The target is DenA endonuclease II.

Target sequence: MESKVYRMSLDKCGRIDRSFIKCGELRNCVYCIEIDGVIVYVGKAKDMWKRLDTYRNSKYWREANPSNILKTARLEMAIKKRKRVNLIVTTHDEETYHDYEINMIRKINPEWNKQHYDKANKKPENTLQPIDEAV

Starting minibinder sequence: MKDLIFTEFIQLNDIDTVLQARRQDNGKIKIFIIFDAGEIIYDLALIFPASTPVEELIRRGEARVRSIVGGRTPEELGEEIREARERRRQ

Here is the predicted structure of the unmutated complex.
Amino acid sequence: MESKVYRMSLDKCGRIDRSFIKCGELRNCVYCIEIDGVIVYVGKAKDMWKRLDTYRNSKYWREANPSNILKTARLEMAIKKRKRVNLIVTTHDEETYHDYEINMIRKINPEWNKQHYDKANKKPENTLQPIDEAV
Amino acid sequence: MKDLIFTEFIQLNDIDTVLQARRQDNGKIKIFIIFDAGEIIYDLALIFPASTPVEELIRRGEARVRSIVGGRTPEELGEEIREARERRRQ
Repeated sequence: MESKVYRMSLDKCGRIDRSFIKCGELRNCVYCIEIDGVIVYVGKAKDMWKRLDTYRNSKYWREANPSNILKTARLEMAIKKRKRVNLIVTTHDEETYHDYEINMIRKINPEWNKQHYDKANKKPENTLQPIDEAV
Repeated sequence: MKDLIFTEFIQLNDIDTVLQARRQDNGKIKIFIIFDAGEIIYDLALIFPASTPVEELIRRGEARVRSIVGGRTPEELGEEIREARERRRQ
């Protein structure tokens, strides 16, 4: 099983560039995001090109998951600050890549994988109201 | 994309925060503050009149982020939020 390493960058519009691969080229993937030599996130993707669309566009989606919004912002800022951001990808069989991701998460325990969006924030009693100062 | 007014990334005391302003269907402006509080990602919202200038939205959003963060670490902020929620359930 061979890993491929891609240096992550922003395109001309300031979004995560995905031109280094094509749709369908990398399937049943486990990927690691590495910043300055530290793996901060492990994820999986049925199609890596399609998965990168989440990192390109999720902040523009009205119903985007806050975890994806934060992760995208972190990646963009790391690249803007000229940190070394790498995407490390391995391809697998459809039947095995999910278990491979779980094992990698357990072994590496990456910082961003420890964090979960708290769905209790959707409840009205957990929403802080702004102070209305003037209109 | 028409409803997104701005997005800003703020990092204070190792707390990563996204400040994102969107115009709502009712015309008001909602600022989402999404922040790292240790092992939990939280969000909250501020609501402003439709006429609020963008610079004022940014200023008030940034001030609110500073107030939430205070001098806390991500773990301290997460603990404080969890404790506040426990108190409300009693």

The structures and binding effects described here may be plausible, but all are computed rather than measured.

Q: Binder residue E39 sits in a loop and makes a backbone-to-backbone hydrogen bond with the target's H116. What does E39->D do?

A: It is predicted to be neutral, and the starting design remains the current lead. D39 keeps the same bond, probably because a main-chain contact depends little on side-chain length.

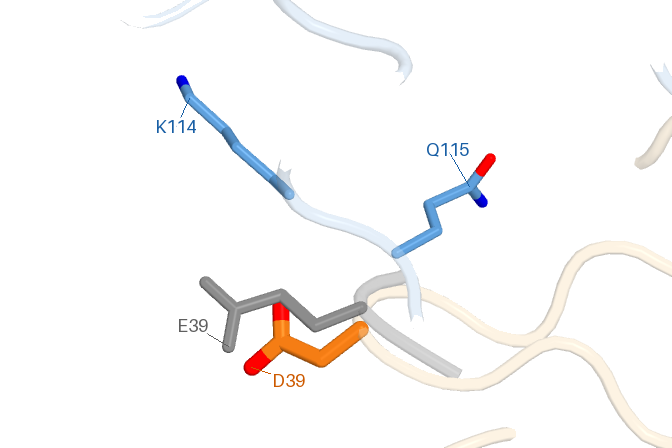
E39->D near target K114 and Q115, with the old side chain in gray, the new one in orange and target residues in blue. Here and below, any dashes link polar atoms that lie close in one sampled model; the description keeps to bonds found in a majority of the models.

Q: The binder's K28, on strand 3, has no steady target contact, while Y42, on strand 4, rests against target N121. How do K28->E and Y42->D fare together?

A: The pair is favored by the calculation and becomes the current lead. Neither new residue holds a steady contact, but the binder shifts: its E39 meets target K114, and its R85 and R89 reach target N121. Some contacts go, including the salt bridge from binder R85 to target D118. The benefit may come from this repositioning, and neither mutation can be credited alone.

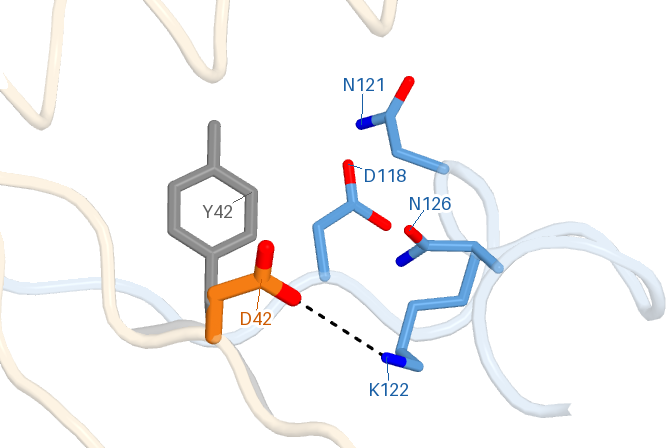
Y42->D with target D118, N121, K122 and N126.

Q: On binder strand 2, D16 lies against target R74 and forms a salt bridge with it. Binder R64, on helix 1, has no lasting target contact. What follows from D16->A with R64->H?

A: This step is expected to reduce affinity and is not kept. A16 only grazes target L70 and R74, and H64 remains unengaged. Losing the charge pair is the likeliest cause, though the two mutations are not separated.

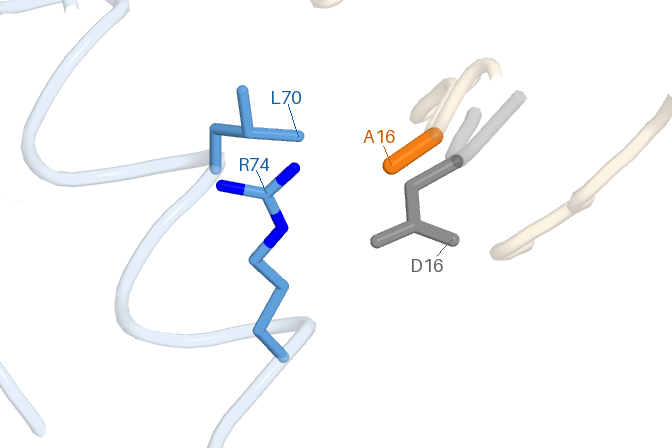
D16->A beside target L70 and R74.

Q: What if that same binder aspartate, the partner of target R74, is changed on its own by D16->K?

A: The result is a large predicted loss, so D16 stays. K16 merely brushes target M77, and the pose shifts. Binder F9 leaves target R74 and binder V18 leaves target L70, while binder A45 finds target P124 and E125. Lysine probably does double harm, removing the salt bridge and placing a positive charge near arginine.

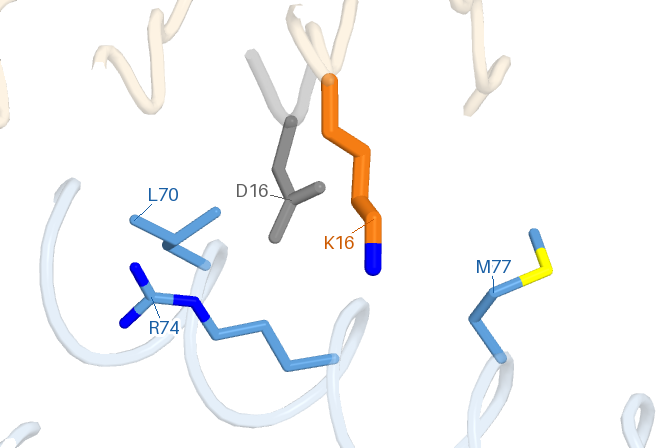
D16->K with target L70, R74 and M77.

Q: Binder I34, on strand 3, packs against target P66 and I69. Binder D43, on strand 4, touches and hydrogen-bonds to target Y117 and forms a salt bridge with target K122. What comes of I34->V plus D43->E?

A: The combination is disfavored by the calculation and is dropped. V34 touches target P66 and L70 but no longer I69. E43 keeps its hold on Y117 and lies against K122 without the salt bridge. Either the smaller hydrophobic side chain or the missing charge pair could be responsible.

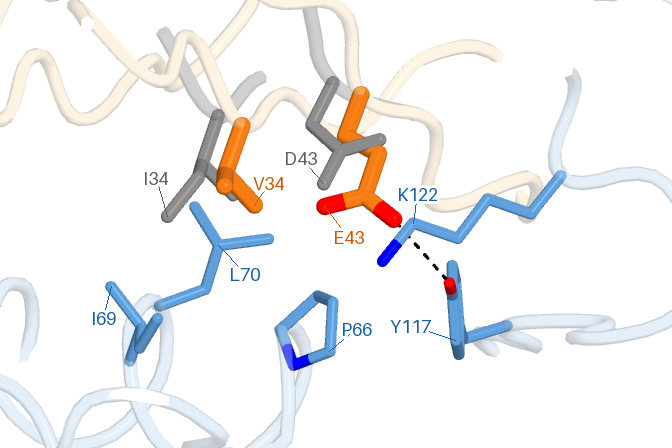
I34->V and D43->E among target P66, I69, L70, Y117 and K122.

Q: On binder strand 2, R22 hydrogen-bonds to the backbone of target K59 and W61 and leans on Y60, while Q24 has no steady target partner. What is the effect of R22->F and Q24->L?

A: They are expected to enhance affinity, and both join the current lead. F22 lies against target Y60, W61 and R62. Elsewhere, binder D43, I47 and R60 gain contacts with target K123, N126 and P130, respectively. A phenyl ring plausibly suits this aromatic patch well enough to offset the lost hydrogen bonds, although L24 may contribute despite having no steady contact in this model.

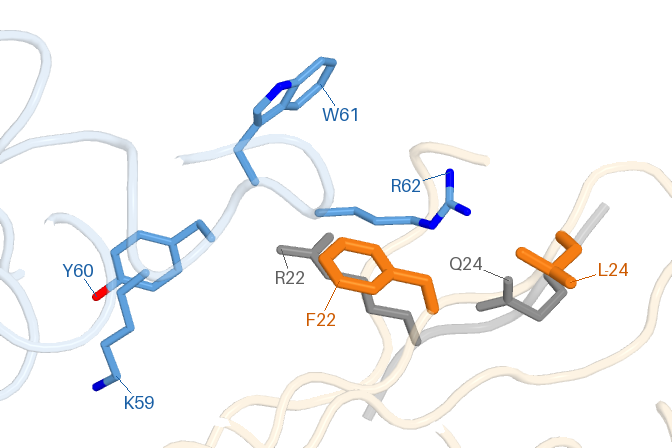
R22->F and Q24->L with target K59, Y60, W61 and R62.

Q: On binder strand 4, I41 nestles among target S67, L70, Q115, H116 and Y117 and pairs its backbone with H116. Binder L44 just skims target K123. What happens with I41->W and L44->W?

A: The step is predicted to be strongly deleterious, and the current lead stands. The calculation cannot place the variant reliably, so its contacts are unknown. Tryptophan may be too bulky for the space around position 41, but position 44 could share the blame.

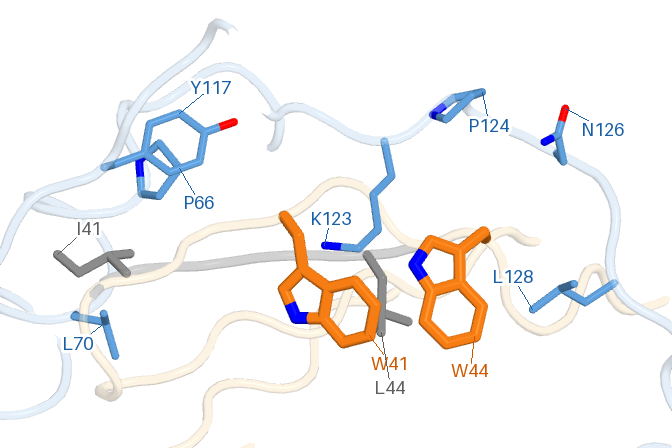
I41->W and L44->W, laid onto the current lead's pose, near target P66, L70, Y117, K123 and L128.

Q: How does I41->S alone fare, at that same binder position between target L70 and the Q115 to Y117 loop?

A: It is heavily disfavored by the calculation, and I41 is retained. Again no dependable binding pose emerges. Serine could still make the backbone hydrogen bond in principle, which suggests that isoleucine's hydrophobic shape is what matters here.

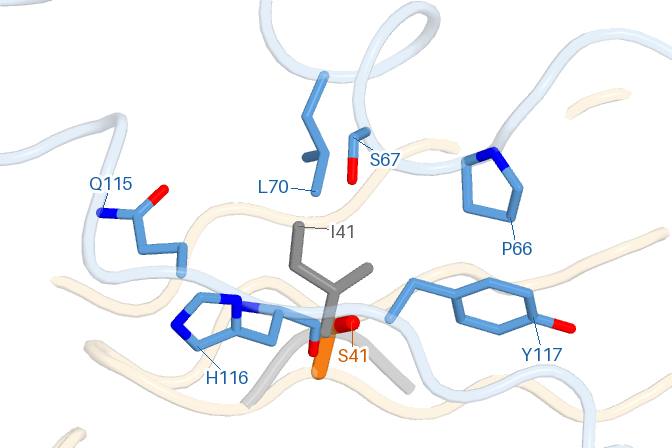
I41->S, laid onto the current lead's pose, with target S67, L70, Q115, H116 and Y117.

Q: Binder I34 now contacts target P66, I69 and L70, whereas binder L46, on strand 4, makes no steady contact. What do I34->M and L46->K bring?

A: They bring a large predicted loss and are discarded. The pose is too uncertain for contacts to explain why. Flexible methionine may fit the target helix less well than branched isoleucine, or the lysine may disturb the binder itself.

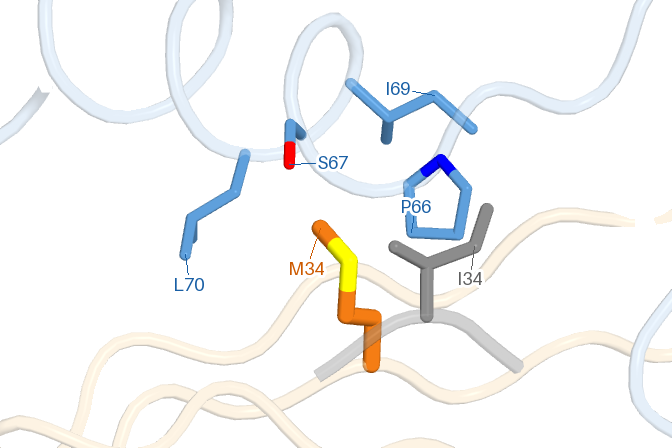
I34->M with target P66, S67, I69 and L70.

Q: Binder D16 still pairs with target R74, and binder F48, on strand 4, lightly touches target Q129. What about D16->A combined with F48->N?

A: Affinity is expected to fall sharply, so neither mutation is kept. The variant has no trustworthy pose. Removing the acid facing R74 is again a likely cost. Replacing a hydrophobic strand residue with asparagine might add to it, but F48->N is not tested alone.

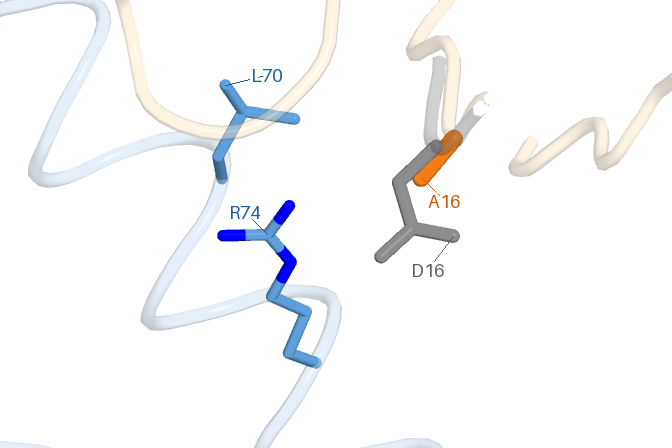
D16->A, laid onto the current lead's pose, beside target L70 and R74.

Q: On binder strand 3, D36 also forms a salt bridge with target R74, and it touches and hydrogen-bonds to target Q115. How is D36->E judged?

A: It is predicted to be deleterious, and D36 stays. E36 preserves all those interactions, so the local contacts do not explain the result. Farther away, binder D43, I47 and R60 lose their links to target K123, N126 and P130, while contacts form with target L128 and D118. Accommodating the longer acid may subtly disturb the wider interface.

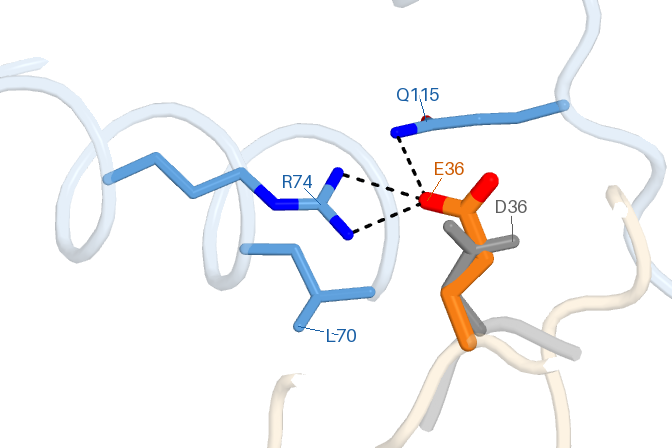
D36->E with target L70, R74 and Q115.

Q: Binder I47, on strand 4, sits against target N126. Does I47->Q change the prediction?

A: The calculation rates it about even, leaving the current lead in place. Q47 has no steady contact, the pose shifts, and polar links to target K123 and P130 disappear. These contacts toward the end of the target chain seem to count for little.

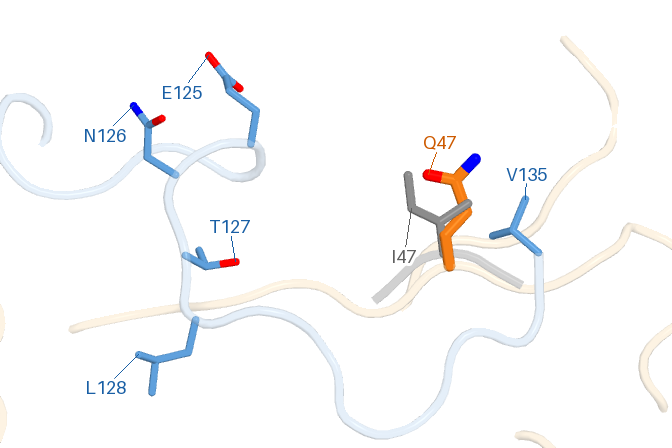
I47->Q near target E125, N126, T127 and L128.

Q: On binder strand 1, T7 touches target K59 and Y60. Where does T7->F leave the design?

A: It gives a predicted gain and enters the current lead. F7 keeps target K59 and trades Y60 for I69 and A73, while binder Q20 loses its contact with target I69. The ring may help by covering a nonpolar part of the target helix, though this need not be the only workable arrangement.

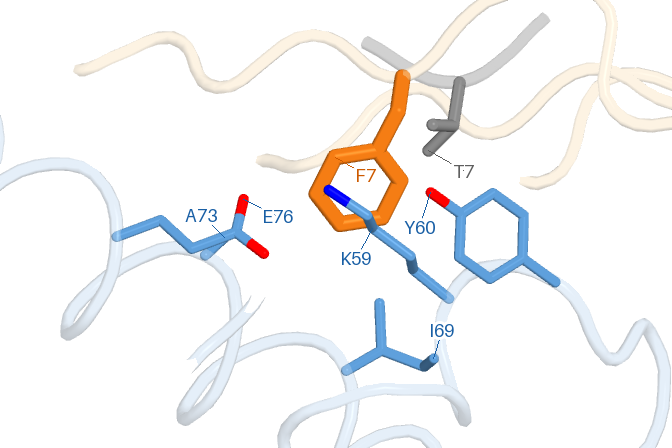
T7->F with target K59, Y60, I69 and A73.

Q: Binder L24 now rests on target R62, and binder E28 still lacks a steady target contact. What results from L24->N with E28->L?

A: The pair is expected to reduce affinity and is set aside. N24 scarcely reaches R62, and L28 finds no partner. Leucine at 24 may be better at packing along the arginine's hydrocarbon stem, but an effect of removing the charge at 28 cannot be excluded.

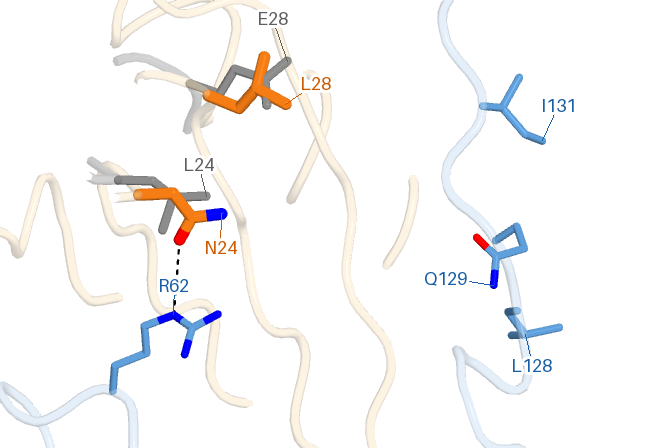
L24->N and E28->L with target R62, L128, Q129 and I131.

Q: Binder I41 is surrounded by target P66, S67, L70 and Q115 to Y117, and binder R85, on helix 2, contacts target N121. How do I41->W and R85->S perform?

A: They are strongly disfavored by the calculation and are not carried forward. In a shifted pose, W41 touches only target Y117 and loses the backbone bond to H116, while S85 makes no steady contact. Binder E39 and D43 also lose their bonds to target H116 and Y117. R85->S may contribute, but every replacement of I41 is consistent with a site that needs a closely fitting hydrophobic side chain.

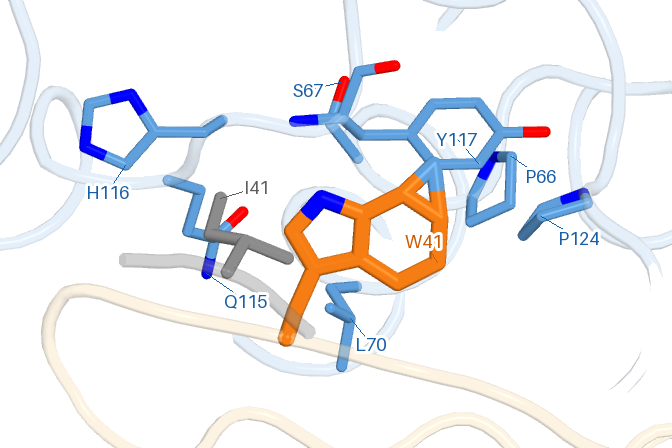
I41->W among target P66, S67, L70, Q115, H116 and Y117.

Q: Binder F7 covers target K59, I69 and A73. What does the calculation make of F7->S?

A: It predicts little change, and the current lead keeps F7. S7 only brushes target K59. Binder K2 gains contacts with target Y60 and W61, including a backbone hydrogen bond to Y60, as binder F22 loses its packing on both. This rearrangement may compensate for the missing ring, so an aromatic residue at 7 does not appear essential.

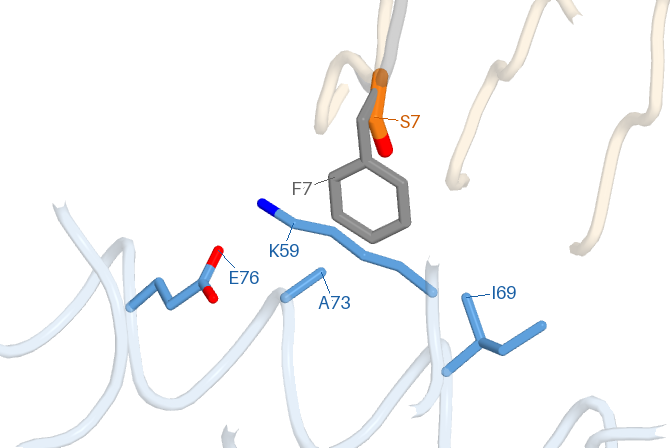
F7->S with target K59, I69, A73 and E76.

Q: In the current lead, binder I47 makes only glancing contact with target T127, Q129, P130 and I131. What is the verdict on I47->L?

A: The mutation is predicted to be neutral and is not adopted. L47 settles against target L128 and pairs its backbone with Q129, while binder F48 and R60 engage target Q129 and P130. Added contacts here seem to matter as little as lost ones, perhaps because this stretch of the target is flexible.

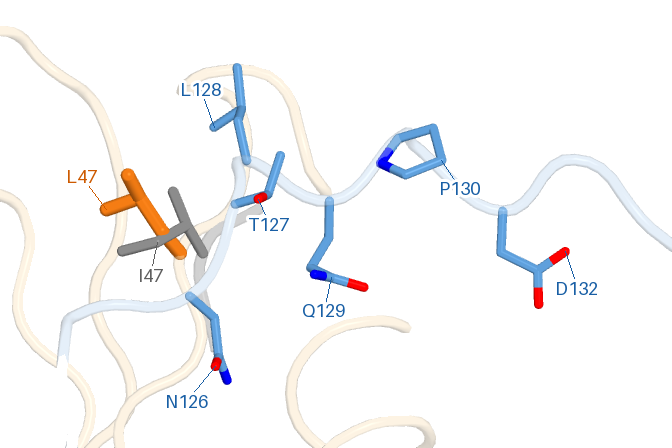
I47->L near target T127, L128, Q129 and P130.

Q: Binder E28 has no steady target partner, and binder D43 touches and hydrogen-bonds to target Y117. What happens with E28->K and D43->E?

A: There is no clear predicted gain or loss, so the current lead is unchanged. K28 stays unengaged, and E43 keeps both interactions with Y117. Either acid seems acceptable at 43. That points tentatively to I34->V in the earlier step with D43->E, although the surrounding design has since changed.

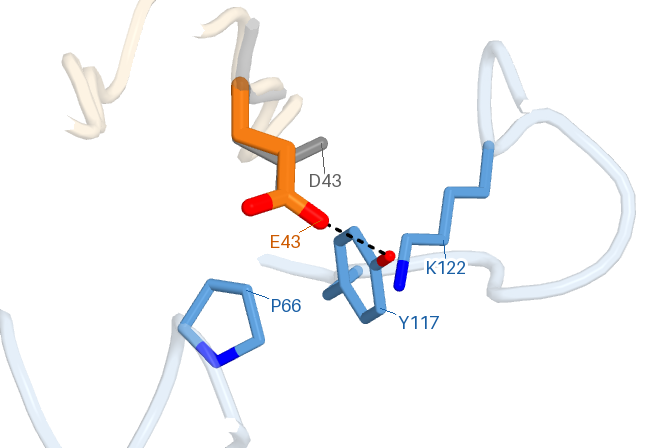
D43->E with target P66, Y117 and K122.

Q: Which design comes out best overall?

A: It is the one carrying T7->F, R22->F, Q24->L, K28->E and Y42->D. The calculation favors it over the start by a wide margin and models its interface with confidence.

Final sequence: MKDLIFFEFIQLNDIDTVLQAFRLDNGEIKIFIIFDAGEIIDDLALIFPASTPVEELIRRGEARVRSIVGGRTPEELGEEIREARERRRQ

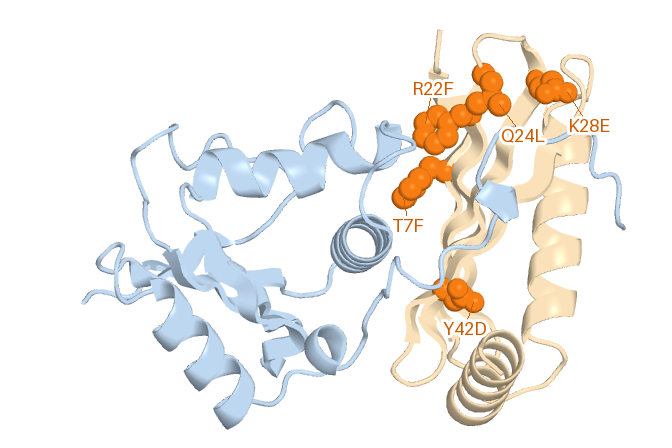
The whole final complex, with the target in pale blue, the binder in pale orange and side chains that differ from the start as orange spheres.

Q: What does this target want from a binder?

A: The predictions favor a closely fitted hydrophobic center, with binder I41 between target L70 and the Q115 to Y117 loop, and binder I34 on target P66, I69 and L70. The case for I34 rests on paired mutations only. Beside this center they favor aspartates at binder 16 and 36, both facing target R74. The best model also has backbone bonds from binder 39 and 41 to target H116, and an acid at binder 43 against target Y117.

At target Y60, W61 and R62, the preference is for aromatic and aliphatic packing, supplied jointly by binder F22 and L24. At binder 7, phenylalanine is favored over threonine, yet serine does about as well as phenylalanine. Binder 47 tolerates both glutamine and leucine.

The predictions argue against a very bulky or a small polar residue at binder 41, against removing or reversing the charge at 16, and against lengthening the acid at 36.